The target is a YqcC-like domain-containing protein from Gammaproteobacteria, and the sequence used may represent just one domain of it.

Target sequence: MVAVLISQPVPTMTSPQNSQALAQAADCVLAVEQAMRDGGLWHTDVPTPAAMASRTPFCADTLAFTEWLQFIFVPRMRELIETGGPLPSASGIAVMAEAKLTGNSSAENLVIEVLAAFDRLVEREAG

The binder was a nanobody (VHH). Its residues, like the target's, are numbered sequentially along the chain rather than by an antibody scheme.

Starting design: QVQLVESGGGLVQPGRSLRLSCAASGYNINLLPVAWYRQAPGKQRELVASIGVRGSTKYADSVKGRFTISRDNGKNTVYLQMNSLKPEDTAVYYCNVPLLDYWGQGTQVTVSS

The site considered here is a helical surface formed by two stretches of the target, Q24 to G39 and S106 to R120, which mix nonpolar, polar and charged side chains. All structures and binding effects described below were computed, and none was measured. The starting design had no reliably modelled position on the target. Each variant was built on the best design so far and compared with it, and its edits were dropped unless noted as kept.

## Variant 1: L31Y+L100Y

The predicted verdict on L31Y+L100Y was reduced binding. Leucines in the binder's CDR1 and CDR3 became larger, aromatic tyrosines. Neither design had a dependable placement, so no contact could explain the decline.

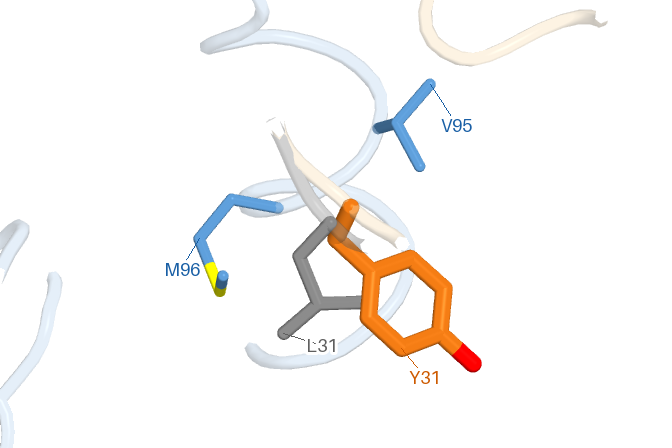
L31Y near target V95 and M96, with the old binder laid onto the new pose; in close-ups the old side chain is gray, the new one orange and target residues blue. These views use one predicted model apiece and draw its polar contacts as dashes; the text follows the consensus of the predictions, so the two can differ.

## Variant 2: V53Y+L99F

The V53Y+L99F variant was predicted to bind the target worse. Aromatic rings in CDR2 and CDR3 offered more surface to bury, but the binder's position remained uncertain.

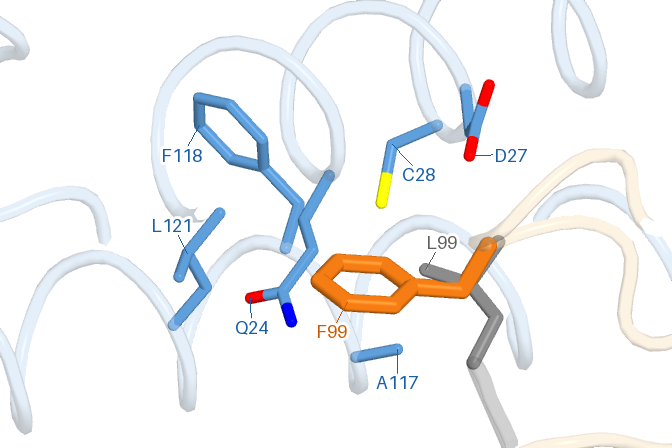
L99F with target Q24, D27, C28, A117, F118 and L121.

## Variant 3: L99N+Y102L

In the L99N+Y102L variant, predicted recognition was poorer than in the best design so far. CDR3 gained an amide and lost an aromatic ring, with no credible interface by which to judge either edit.

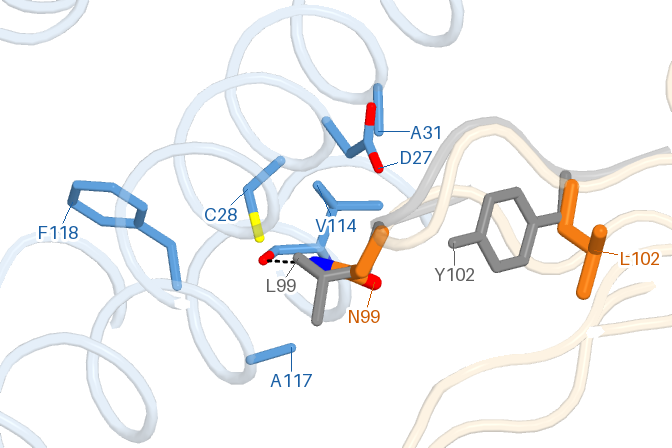
L99N+Y102L near target D27, C28, V114 and A117, with the old binder laid onto the new pose.

## Variant 4: L31Q+L32H

Following L31Q+L32H, the binder was expected to bind more weakly. Two adjacent CDR1 leucines became polar. Nonpolar surface was lost, though the unresolved docking left the cause open.

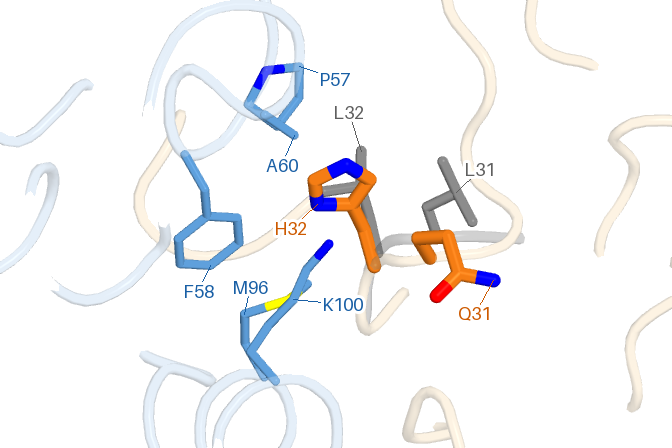
L31Q+L32H near target P57, F58 and M96, with the old binder laid onto the new pose.

## Variant 5: L99Y

The L99Y variant was predicted to associate less readily than the best design so far. On its own, this CDR3 tyrosine was no improvement on leucine and gave no trustworthy complex.

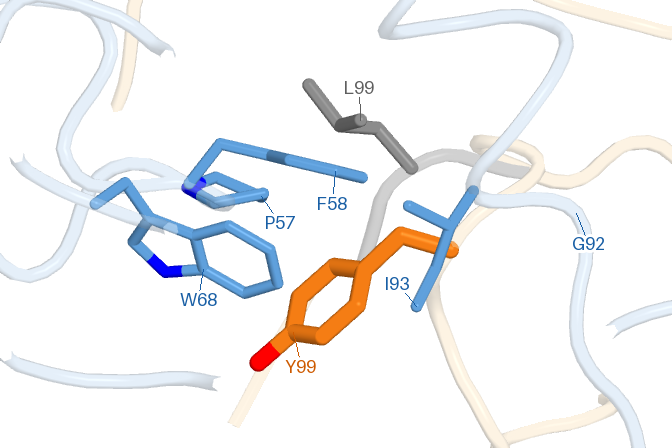
L99Y near target P57, F58 and W68, with the old binder laid onto the new pose.

## Variant 6: L32A

With L32A, predicted binding went down. The edit trimmed a CDR1 leucine to a methyl group, and again there were no reliable contacts to interpret.

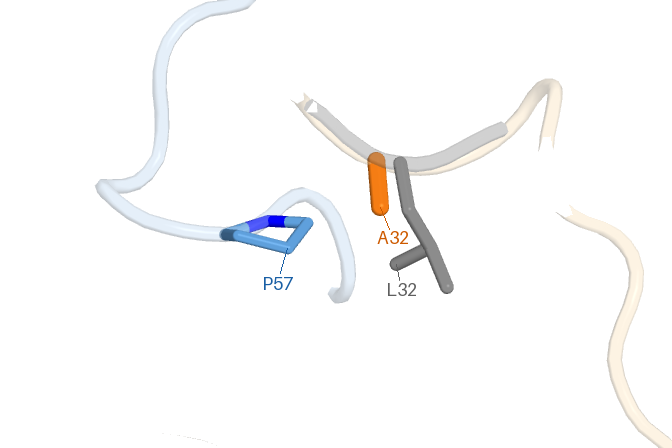
L32A near target P57, with the old binder laid onto the new pose.

## Variant 7: G26N+N28M

The predicted verdict on G26N+N28M was improved binding, and both CDR1 edits were kept. A well-defined complex appeared for the first time. Binder M28 lay against target A35, A107 and L110, a nonpolar patch suited to a flexible, hydrophobic side chain. Binder N26 only grazed target S106 and N109. This comparison alone could not divide the credit.

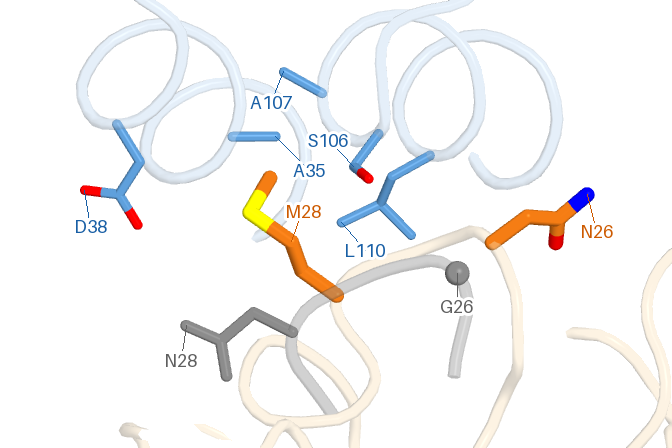
G26N+N28M with target A35, D38, S106, A107 and L110.

## Variant 8: L32M+L99R

The L32M+L99R variant was predicted to bind much worse. Binder L32 had rested on target L110, and binder L99 on target Q24, D27 and C28. Arginine might seem a natural partner for D27, but the complex could no longer be placed reliably. The loss of either leucine's fit may have been responsible.

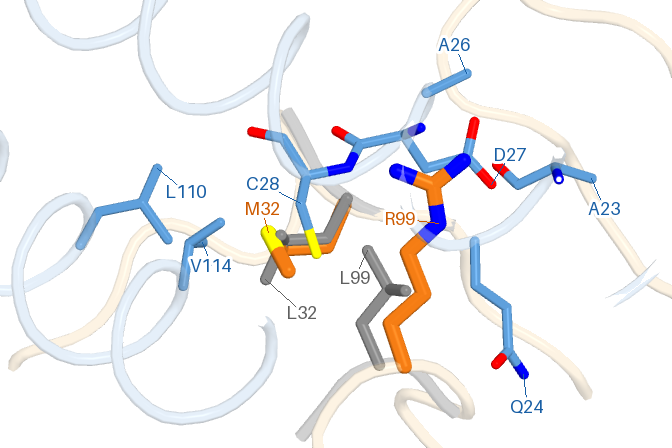
L32M+L99R laid onto the earlier design's pose, with target Q24, D27, C28, L110 and V114.

## Variant 9: N26T+Y27G

In the N26T+Y27G variant, predicted recognition was far poorer than in the best design so far, and the binding mode became uncertain. Glycine removed the CDR1 ring that had leaned on target L110 and probably loosened the loop. Threonine also replaced the amide beside target S106 and N109, so neither edit could be singled out.

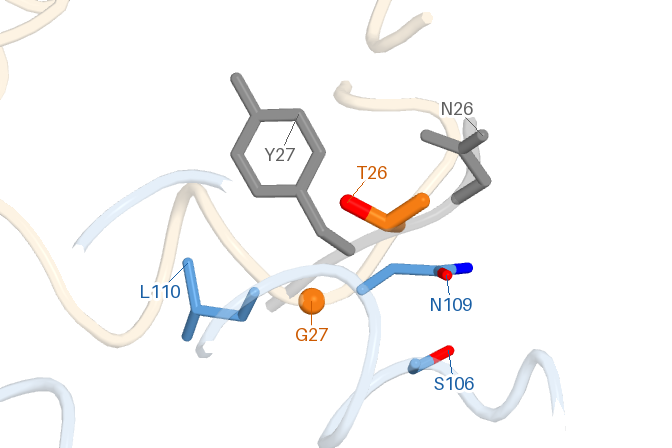
N26T+Y27G laid onto the earlier design's pose, with target S106, N109 and L110.

## Variant 10: L99V+Y102W

Following L99V+Y102W, the binder was expected to bind far more weakly, and no dependable interface remained. In CDR3, valine shortened the side chain that had met target Q24, D27 and C28. Tryptophan removed the tyrosine that had hydrogen-bonded to target E113. Both were chemically conservative edits, but each altered reach and shape.

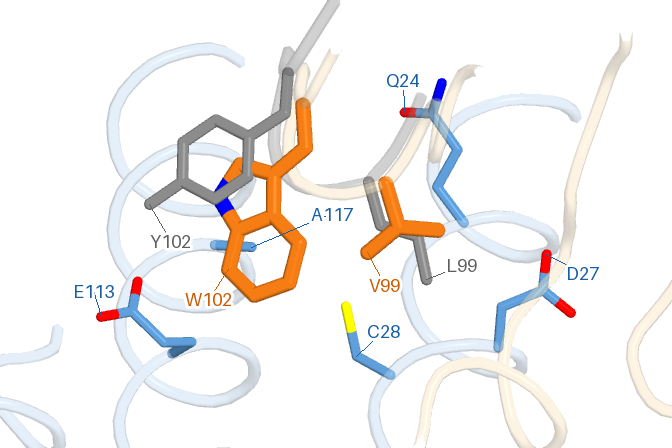
L99V+Y102W with target Q24, D27, C28, E113 and A117.

## Variant 11: M28N

The M28N variant was predicted to associate much less readily, and its placement was unreliable. This reversion showed that G26N was insufficient without the methionine. A short, polar amide was presumably a poor cover for target A35, A107 and L110.

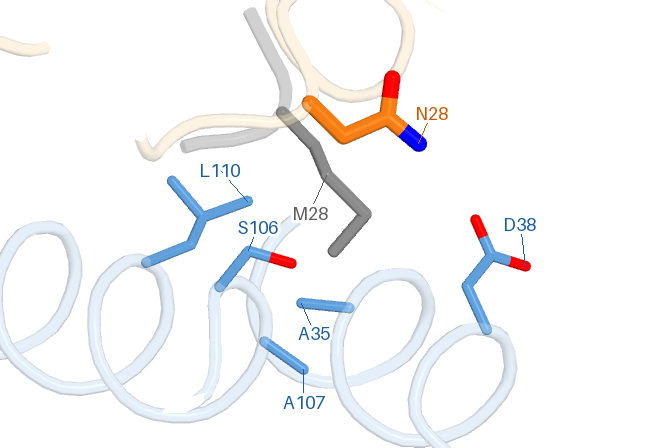
M28N with target A35, D38, S106, A107 and L110.

## Variant 12: Y27L+L99Q

With Y27L+L99Q, predicted binding fell sharply, and the complex lost definition. Leucine replaced the binder's ring at target L110, while glutamine put a polar group where L99 had met target Q24, D27 and C28. Either edit could have spoiled the fit.

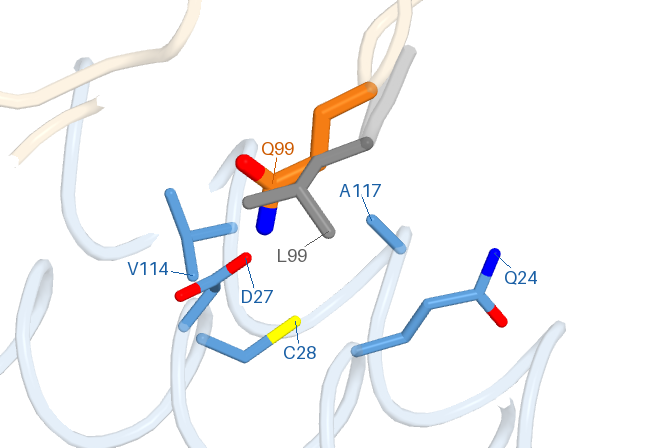
L99Q with target Q24, D27, C28, V114 and A117.

## Variant 13: Y102R

The predicted verdict on Y102R was improved binding, and the edit was kept. The CDR3 tyrosine's hydrogen bond to target E113 became a salt bridge. Arginine can donate hydrogen bonds while also complementing a carboxylate's charge, which probably explained the gain.

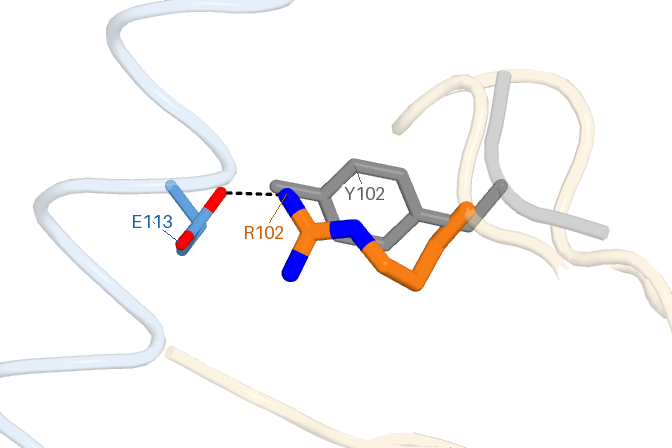
Y102R with target E113.

## Variant 14: V34M+G52D

The V34M+G52D variant was predicted to bind much better, and both edits were kept. Neither position, in CDR1 and CDR2 respectively, touched the target consistently before or after. Elsewhere, binder framework residue V2 settled against target E113 and formed a backbone hydrogen bond to it, while binder N26 gained a hydrogen bond to the backbone of target S106. One or both edits may have acted indirectly, through loop shape.

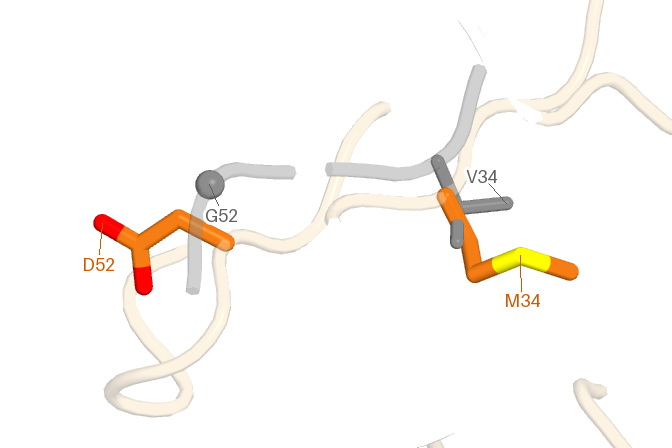
V34M+G52D, with no target residue close enough to be drawn.

## Variant 15: L31Y+L32K

In the L31Y+L32K variant, predicted recognition was far poorer than in the best design so far, with no credible docking. Binder L31 had fitted against target Q34, A35 and L110, and binder L32 against target V114. A bulkier ring and a charged lysine plausibly suited this largely nonpolar surface badly, though their effects were not separated.

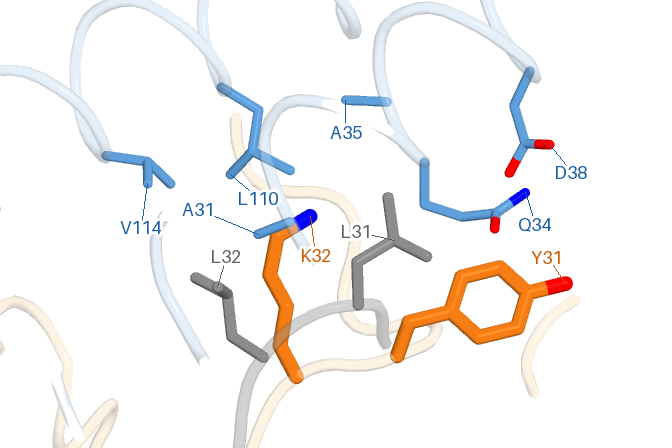
L31Y+L32K laid onto the earlier design's pose, with target Q34, A35, L110 and V114.

## Variant 16: N26I+P33A

Following N26I+P33A, the binder was expected to bind far more weakly. Isoleucine, whose side chain cannot hydrogen-bond, gave up the link to target S106 and lay against target L110 instead. Nearby in CDR1, alanine lost the proline's faint contact with target D27. The new nonpolar contact apparently did not offset the combined losses.

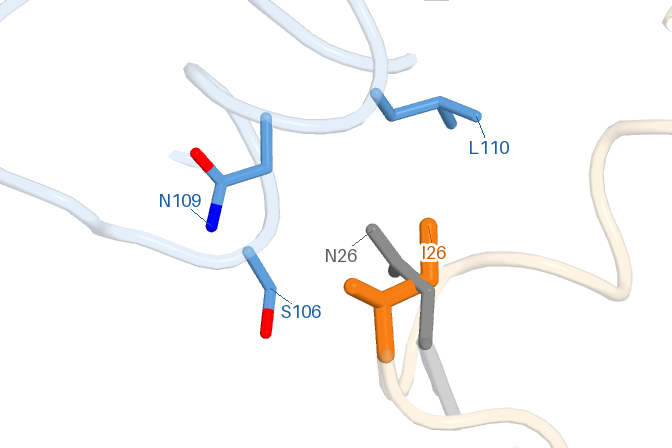
N26I with target S106, N109 and L110.

## Variant 17: N30G

The N30G variant was predicted to associate less readily. Binder position 30 had no lasting target contact in either form, yet CDR1 shifted. Binder Y27, L31 and L32 picked up contacts with target L110, A31 and D27, respectively. However, binder N26 lost its hydrogen bond to S106, and M28 left A35 and A107. Glycine's flexibility may have let the loop slip from these more useful contacts.

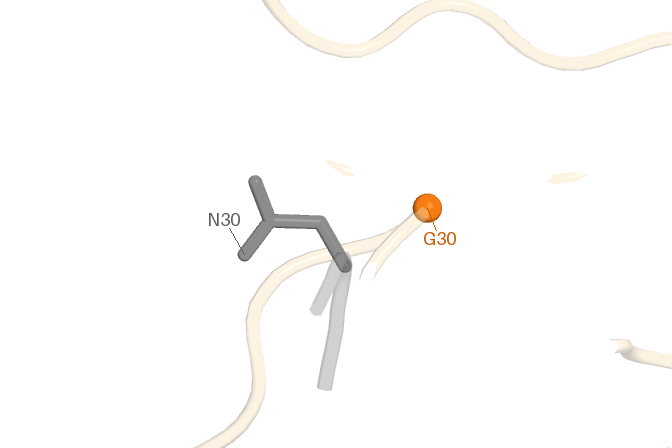
N30G, with no target residue close enough to be drawn.

## Variant 18: N26S

With N26S, predicted binding dropped steeply. Serine made no persistent target contact, probably being too short to reach the S106 backbone as asparagine had. Binder M28 gained target L110 but lost D38, while binder V2 lost its close fit to E113 and L31 its contact with L110. Polarity alone was evidently not enough.

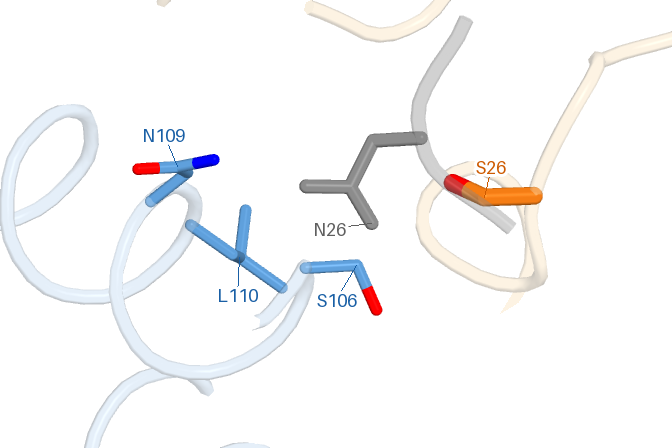
N26S with target S106, N109 and L110.

## Variant 19: N30G+P33S

The predicted verdict on N30G+P33S was improved binding, and both edits were kept. Neither new CDR1 residue held a target contact, and the proline's light touch on target D27 disappeared. In CDR3, binder L100 gained a backbone hydrogen bond to target R120, while L99 lost target Q24. Since N30G alone had been unfavorable, P33S made the difference in that background, perhaps by freeing the loop from proline's constraint. P33S was not tried alone.

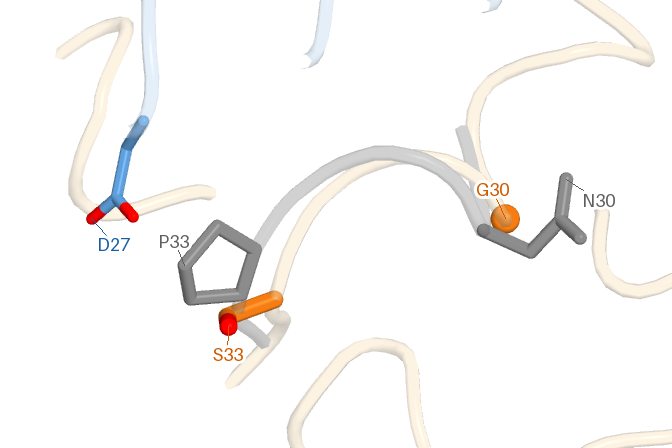
N30G+P33S with target D27.

## The resulting design

The best design overall carried G26N+N28M+N30G+P33S+V34M+G52D+Y102R. It was predicted to bind far better than the starting design, through a confidently modelled interface.

Final design: QVQLVESGGGLVQPGRSLRLSCAASNYMIGLLSMAWYRQAPGKQRELVASIDVRGSTKYADSVKGRFTISRDNGKNTVYLQMNSLKPEDTAVYYCNVPLLDRWGQGTQVTVSS

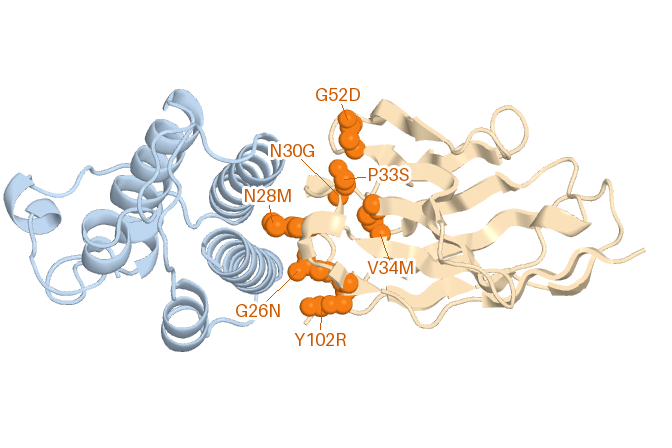
The whole final complex, with the target pale blue, the binder pale orange and side chains that differ from the start as orange spheres.

The predictions favored three binder side chains most clearly, each supported by a single-edit comparison. Position 26 called for asparagine, which hydrogen-bonded to the backbone of target S106. Position 28 called for a long, nonpolar methionine, which finally lay across target A35, D38, S106 and A107. Position 102 favored a positively charged arginine paired with target E113.

Around these, binder Y27 met target S106, L31 covered Q34, A35 and L110, and L99 rested on D27 and C28. Binder L100 lay against target E113 and V114 and bonded through its backbone to R120, while framework V2 also engaged E113. The predictions favored leaving these residues and L32 in place, although the evidence came mostly from paired edits and V2 was never varied.

They disfavored shorter or nonpolar replacements for N26, a small amide at 28, and aromatic, polar or charged substitutes for the interface leucines. Away from the contact surface, they favored M34 with D52, and G30 when accompanied by S33, so such loop edits were best judged in combination.